The surface this binder covers is mostly greasy and entirely helical at its core. It belongs to an HTH hxlR-type domain-containing protein from bacteria, a family of DNA-binding transcriptional regulators. Leucines, alanines, prolines, valine and aromatic rings make up much of the patch, with a few charged residues among them. The binder is a 63-residue minibinder with three helices, and the second and third do most of the touching. Every structure and every binding outcome described here was computed, and nothing was measured at the bench.

Target sequence: MTDLLHGSREVTLFDVYAADCPARDLLSLATGRWAVLVVGALQDGPLRFGALRRRLEGISAKVLTEKLREMEDGGLLDRRVDDRPLAVHYELTPLGRGLVEPLAALRAWAETSCDGARDRTGGATATGG

Starting binder sequence: PSAEELVRRVNELYRRYEEAGEVDLWVLLHVQLAAEMLKIAEEAPEHAEPPKKIAEISIRQLQ

Folding the sequences together gives this model.
Amino acid sequence: MTDLLHGSREVTLFDVYAADCPARDLLSLATGRWAVLVVGALQDGPLRFGALRRRLEGISAKVLTEKLREMEDGGLLDRRVDDRPLAVHYELTPLGRGLVEPLAALRAWAETSCDGARDRTGGATATGG
Amino acid sequence: PSAEELVRRVNELYRRYEEAGEVDLWVLLHVQLAAEMLKIAEEAPEHAEPPKKIAEISIRQLQ
């Protein structure tokens, strides 16, 4: 009996693949590669767009802008506009801050899974070298 | 803890929040992340420790 939040209709939240799950889009957003990295970059305090972009090497300005907007709309971060000098900062909300530790563990697991896959002992390696 | 024990914890915590009228996006996200990780742990027992750890971390956010 391994029923995760066994399900009557009101506990279908464990069925994250159900079309009517209200948190599905937010979970998908929060576990995306860029969102995980944005959360990690902001864990120590607010950052401006340029600082975020420098920490997320390889992201275009357009993609970062879109991701930040999605995360703001989802309640994971806030955008603050300061006025001396004029600057925009991004900062995690309490919701986003609660994801810092789980998402860091998820990222670490993804990295070790790649190494684990290479650790197969099925045959000879390095015949070309 | 076993995956079965973690499932019981998630169910118990969710019911507490529900009875208090405090289920919001924060609760939903951590419950769903934990559940998804525990399902993966069952499906891939040789790699179960990392997803169980992630589930446990999410569960601690709810305590």

In the starting model, the binder's second helix ran along the target's L26, L27 and L95, while its third helix met E101, P102, A105, L106 and W109. The first helix added lighter contacts near L4 and F14. Each mutant below was compared with the incumbent, meaning the best design up to that point.

### L28G + I57V

This mutant changed two helices at once. L28, on the binder's second helix, packed on the target's A23. I57, on the third, packed on E101 and P102. L28G removed a whole side chain, and I57V trimmed one slightly.

The mutant ranked worse, and the incumbent stayed. The model gave no placement it trusted, so there are no new contacts to read. Both mutations remove greasy surface, which probably hurt, but the pair can't be split.

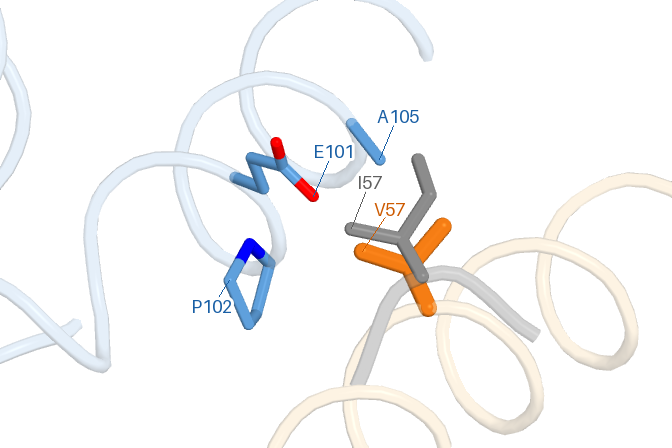
Close-up of I57V near the target's E101, P102 and A105, with the old side chain in gray, the new one in orange and the target's residues in blue. Each close-up shows one of several predicted models, with close polar atoms joined by dashes; the text follows the consensus of the predictions, so the two can differ.

### I54M

I54 sits on the binder's third helix, where it packed on the target's A105, L106 and W109. Methionine is also greasy, but longer, unbranched and more flexible.

Predicted binding was reduced, so isoleucine was kept. No reliable pose came back for the mutant. Since greasiness barely changed, the likelier problem is shape: a compact, branched side chain seems to suit this spot better than a floppy one.

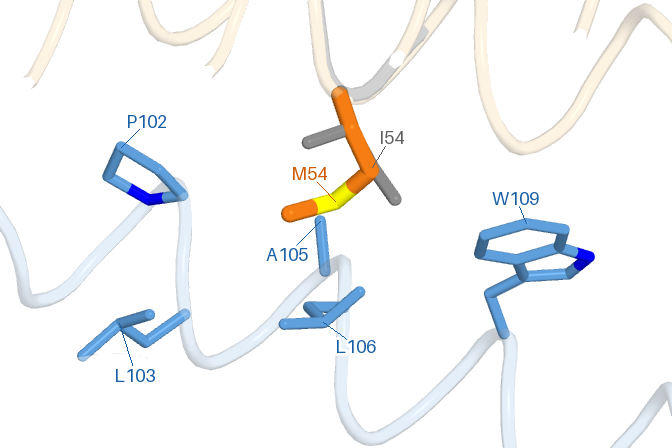
I54M, laid onto the earlier design's pose, with the target's P102, L103, A105, L106 and W109.

### L25M + E36D

Both positions are on the binder's second helix. L25 packed on the target's L26 and L95, while E36 made only faint contact with L27. L25M lengthens a greasy side chain, and E36D shortens an acidic one.

The pair was predicted to be beneficial and became the new incumbent. M25 kept L26 and L95 and added P22 and A23, while D36 still only grazed L27. The pose shifted, and V10 and A35 lost their contacts with F14. Methionine's extra reach may have helped, though neither mutation was tested alone.

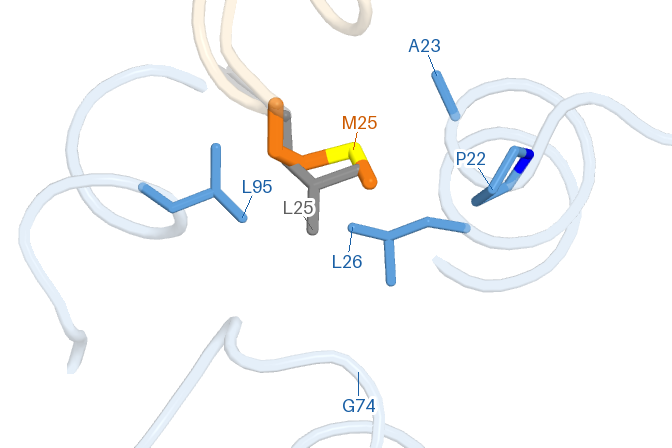
L25M beside the target's P22, A23, L26, G74 and L95.

### L33A

L33, on the binder's second helix, packed on the target's L27 and P102. Alanine keeps the position nonpolar but cuts the side chain to a stub.

This mutant was far less likely to bind, by the model, and the incumbent held. No dependable pose was found. The probable reason is size: alanine is too short to fill the space that leucine filled between those two target residues.

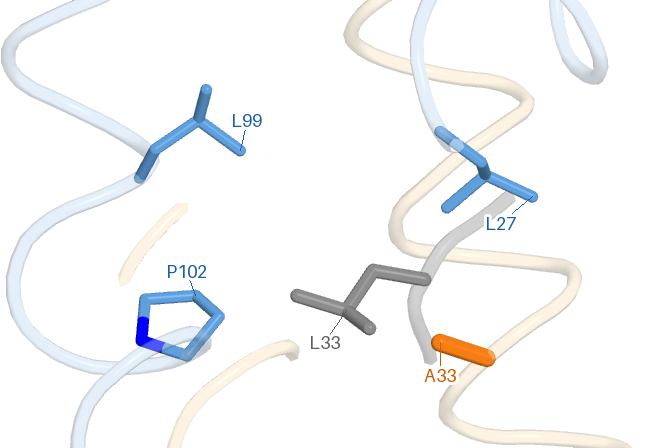
L33A, with the target's L27, L99 and P102.

### I57Y

Here I57 was changed on its own. It still packed on the target's E101 and P102, and tyrosine would put a large ring with a polar hydroxyl in its place.

The mutation was predicted to be highly damaging and was dropped. Again the model could not settle on a pose. Tyrosine is much bulkier than isoleucine, so it may not fit the room available here.

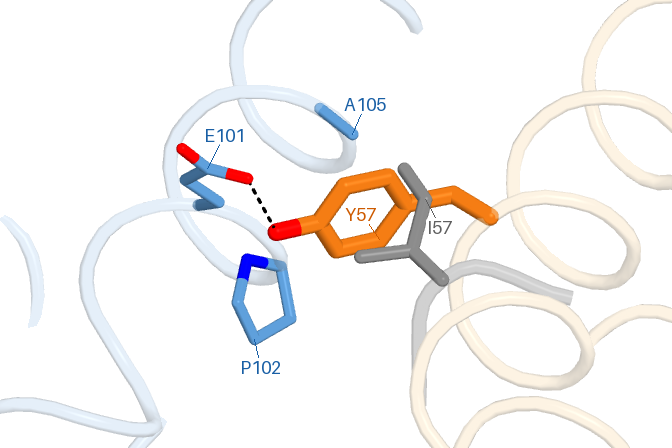
I57Y against the target's E101, P102 and A105.

### Y14M + L33W

Y14, on the binder's first helix, had no steady contact with the target at this stage. L33 still packed on L27 and P102. Y14M swaps an aromatic ring for a flexible chain, and L33W replaces leucine with the largest side chain of all.

The mutant ranked far worse, leaving the incumbent in place, and its pose was not reliable. Tryptophan's bulk is a reasonable suspect, given that L33 was in contact and Y14 was not, but the two mutations came together.

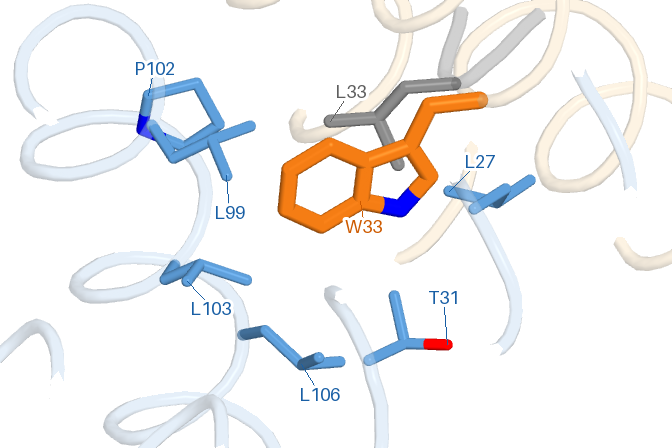
L33W near the target's L27, T31, L99, P102, L103 and L106.

### N11K + L29I

N11, on the binder's first helix, lightly touched the target's V11 and T12. L29, on the second, packed on L26, L27, L95 and L99. N11K adds length and positive charge, while L29I only moves the branch of a greasy side chain.

By the model, this mutant was more likely to bind, and it became the incumbent. K11 now packed on T12 and L13. I29 kept L26, L27 and L99 but lost L95. Lysine's longer chain may explain the added contact, but the credit can't be divided between the two.

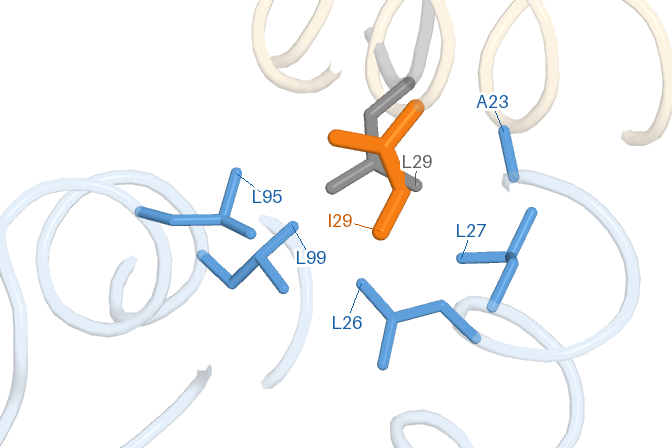
L29I among the target's A23, L26, L27, L95 and L99.

### W26K + L33V

Both mutations fall on the binder's second helix. W26 packed on the target's L95 and G98, and L33 on L27 and P102. W26K trades a broad aromatic for a charged chain, and L33V shortens a greasy one.

Predicted binding was greatly reduced, and the mutant was set aside. K26 held on to L95 but lost G98, and V33 held on to L27 but lost P102. I29 regained L95, which was not enough to compensate. Less greasy surface at both positions is the likely cause, with the shares unknown.

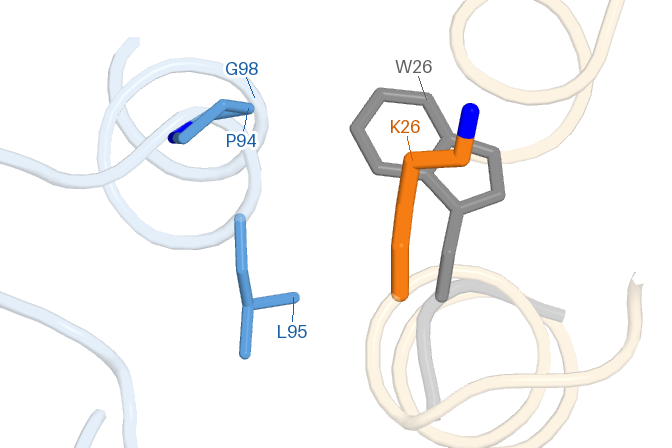
W26K with the target's P94, L95 and G98.

### H30P + D36E

H30, midway along the binder's second helix, lightly touched the target's G98, L99 and P102. D36 grazed L27. H30P brings in proline, and D36E restores the glutamate of the starting design.

The combination was predicted to be strongly deleterious, so the incumbent stayed. The model offered no trustworthy pose. Proline tends to break helices, and this helix carries much of the interface, so H30P is the more probable culprit. D36E was not tested separately.

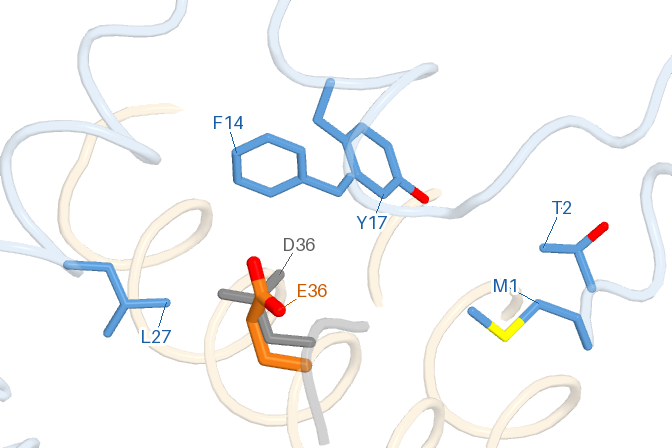
D36E near the target's M1, T2, F14, Y17 and L27.

### Q32L

Q32 is on the binder's second helix, where it packed on the target's L27. Leucine is similar in size but has no polar group.

The mutant ranked far better and became the new incumbent. L32 now packed on Y17, A23 and R24 instead of L27. Elsewhere, I29 gave up L99 and L33 gave up P102. As this was a single mutation, the gain belongs to it. A greasy side chain probably suits this largely nonpolar spot better than an amide does.

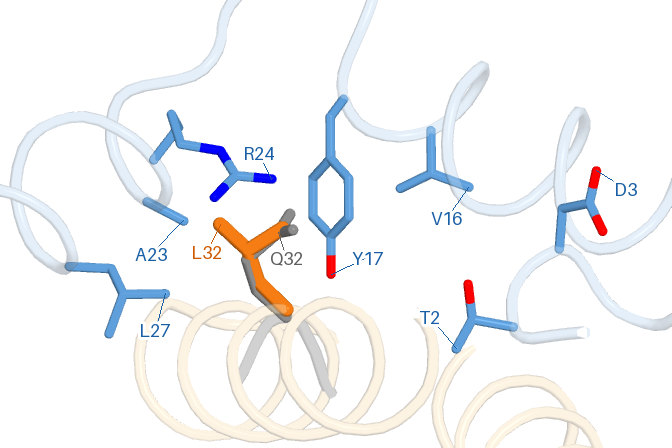
Q32L and the target's T2, D3, V16, Y17, A23, R24 and L27.

### V31W + L32Y

V31 lightly touched the target's L13, and its neighbor L32 packed on Y17, A23 and R24. This mutant put aromatic rings at both positions.

It was predicted to be far less favorable, and the incumbent was kept. W31 did pack on F14 and Y17. Y32 kept A23 and R24, and its side chain formed a hydrogen bond to the backbone of Y17. The pose shifted, though: Y14 swapped V16 for Y17, A35 gained F14, W26 lost P94 and M37 lost L106. Two bulky rings side by side may have forced that shift.

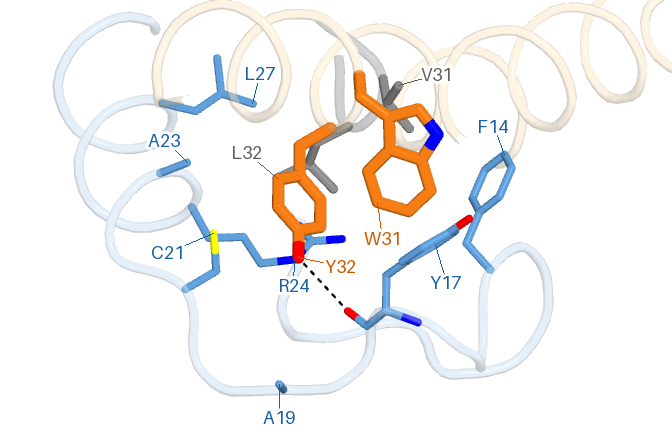
V31W and L32Y with the target's F14, Y17, A19, C21, A23, R24 and L27.

### K11Q + R60E

K11, on the binder's first helix, now lightly touched the target's E10. R60, on the third, formed a salt bridge with E101. K11Q removes a positive charge, and R60E reverses one.

The mutant ranked worse and was not carried forward. Q11 packed on L13, but E60 sat close to E101 with the same negative charge, and M37 lost L106. Repulsion between E60 and E101 is a plausible reason, though K11Q may have contributed.

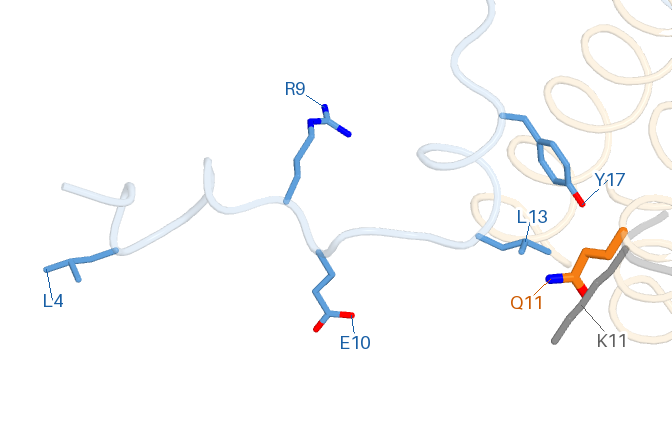
K11Q near the target's L4, R9, E10, L13 and Y17.

### I54Y + I57V

Both of these isoleucines are on the binder's third helix. I54 packed on the target's A105, L106 and W109, and I57 on E101 and P102. I54Y adds a large ring, while I57V removes a little bulk.

Predicted binding was much reduced, so both isoleucines remained. The model had no confidence in where the mutant would sit. Tyrosine's size and polar hydroxyl are the bigger change, but the test doesn't separate the two positions.

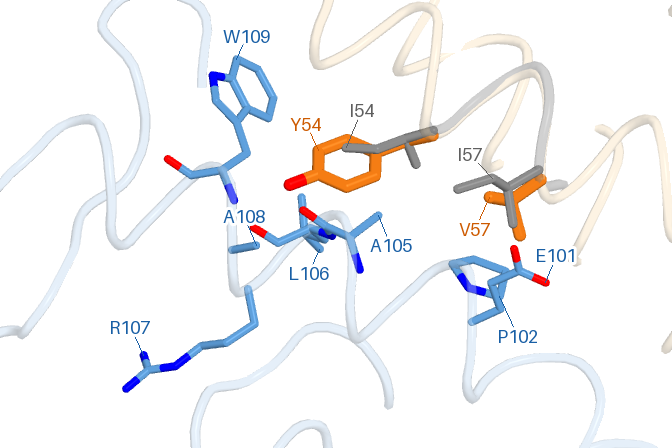
I54Y and I57V, laid onto the earlier design's pose, with the target's E101, P102, A105, L106, R107, A108 and W109.

### P51K

P51, on the binder's third helix, packed on the target's W109. Lysine replaces a compact, nonpolar ring with a long, charged chain.

The change was predicted to be severely damaging, and proline stayed. No firm pose emerged. Proline's flat, greasy face is a good match for an aromatic ring, and lysine probably gives up much of that nonpolar contact.

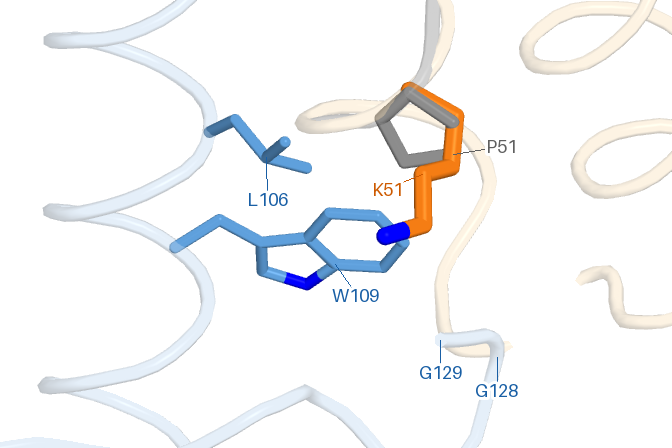
P51K, laid onto the earlier design's pose, with the target's L106, W109, G128 and G129.

### I29V

I29, in the middle of the binder's second helix, packed on the target's L26 and L27. Valine has the same branched shape with one carbon fewer.

This small trim ranked far worse, and the incumbent stood. V29 packed on A23 and L99 instead, and the pose shifted. V10, K11 and V31 all gained F14, while Y14 lost V16. The shorter side chain may no longer reach L26 and L27, but the contacts alone don't account for so large a drop.

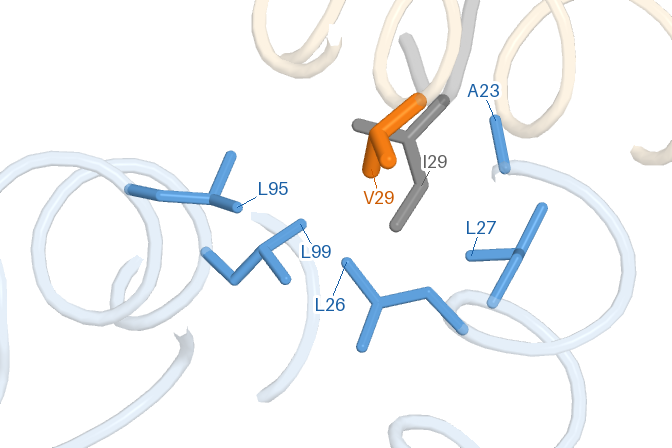
I29V among the target's A23, L26, L27, L95 and L99.

### V7F + W26I

V7, near the start of the binder's first helix, had no steady contact with the target by now. W26 packed on P94, L95 and G98. V7F adds a ring, and W26I removes one.

By the model, this mutant was less likely to bind, so it was dropped. F7 still touched nothing steadily. I26 kept P94 and L95 but lost G98, while I29 gained L99 and L33 gained P102. Isoleucine's smaller surface may be the weakness, though V7F can't be ruled out.

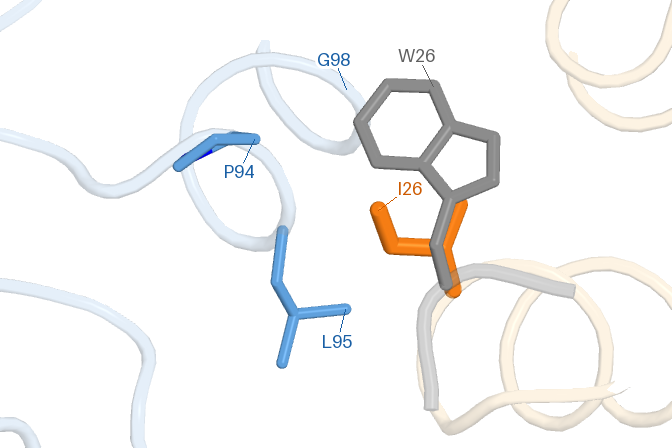
W26I with the target's P94, L95 and G98.

### V7R + L28R

V7 again had no steady contact, and L28 packed on the target's A23. Both positions became arginine, which is long and positively charged.

The mutant was predicted to be disadvantageous, and the incumbent was retained. R7 made no steady contact. R28 left A23 for D20, packing on it and forming a salt bridge, and L33 gained P102. The new charge pair apparently did not repay what was lost, perhaps including the greasy contact with A23.

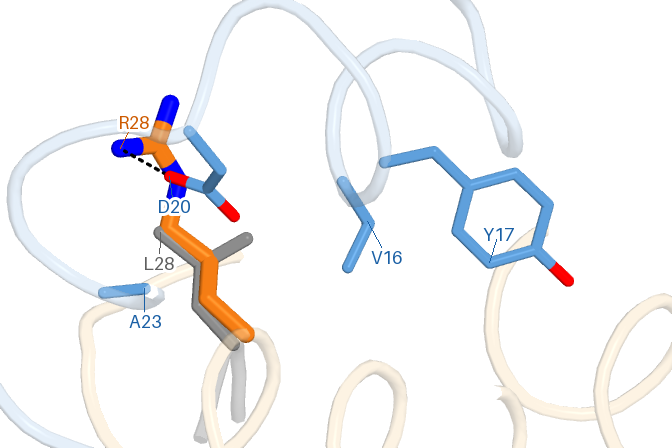
L28R near the target's V16, Y17, D20 and A23.

### L32F

L32 packed on the target's Y17, A23 and R24. Phenylalanine stays fully greasy but is larger and aromatic.

It ranked far worse, and leucine was kept. F32 held all three contacts and added C21, yet the pose shifted: V10, K11 and V31 gained F14, and Y14 lost V16. The contact list doesn't explain the drop. Phenylalanine's extra bulk may be what disturbed the fit.

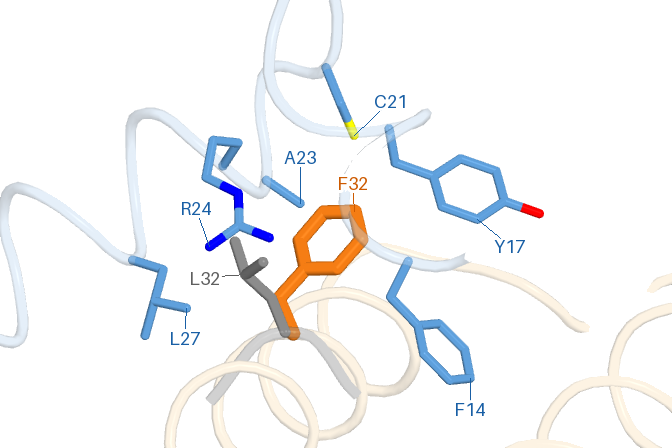
L32F with the target's F14, Y17, C21, A23, R24 and L27.

### The final design

The last incumbent is the best design overall. It carries L25M, E36D, N11K, L29I and Q32L, and it ranked far better than the start, with a confidently modelled interface.

Final binder sequence: PSAEELVRRVKELYRRYEEAGEVDMWVLIHVLLAADMLKIAEEAPEHAEPPKKIAEISIRQLQ

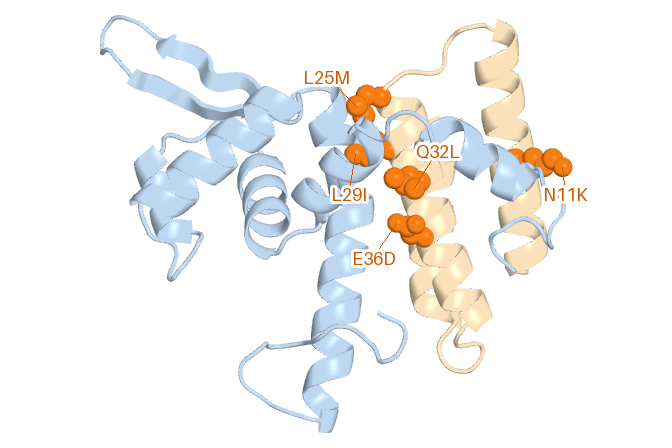
The whole final complex, with the target in pale blue, the binder in pale orange and the side chains that differ from the start as orange spheres.

### What this target wants from a binder

The predictions favor a greasy second helix whose side chains are closely matched in size. Position 32 is the clearest case: leucine was far better than glutamine, phenylalanine alone was far worse, and tyrosine failed alongside V31W. Position 29 favors isoleucine over valine. Position 33 favors leucine: alanine alone was far worse, and valine and tryptophan did poorly in pairs. At 25, methionine reaches P22, A23, L26 and L95, though it arrived together with E36D.

Position 26 seems to want tryptophan's broad surface against P94, L95 and G98, and position 28 a greasy side chain on A23. Both lessons rest on paired mutations.

On the third helix, I54 should stay compact and branched against A105, L106 and W109, since even methionine ranked worse. I57 should not become tyrosine, and valine there appeared only in losing pairs. P51 should stay nonpolar against W109.

Charge appears to help at the edges. In the final model, D36 pairs with the target's R24 and R60 with E101, so a negative charge at 60 looks unwise. What to avoid, by these predictions, is extra bulk at 32 or 57, trimming at 29 or 33, a charge at 51 and, probably, proline within the second helix.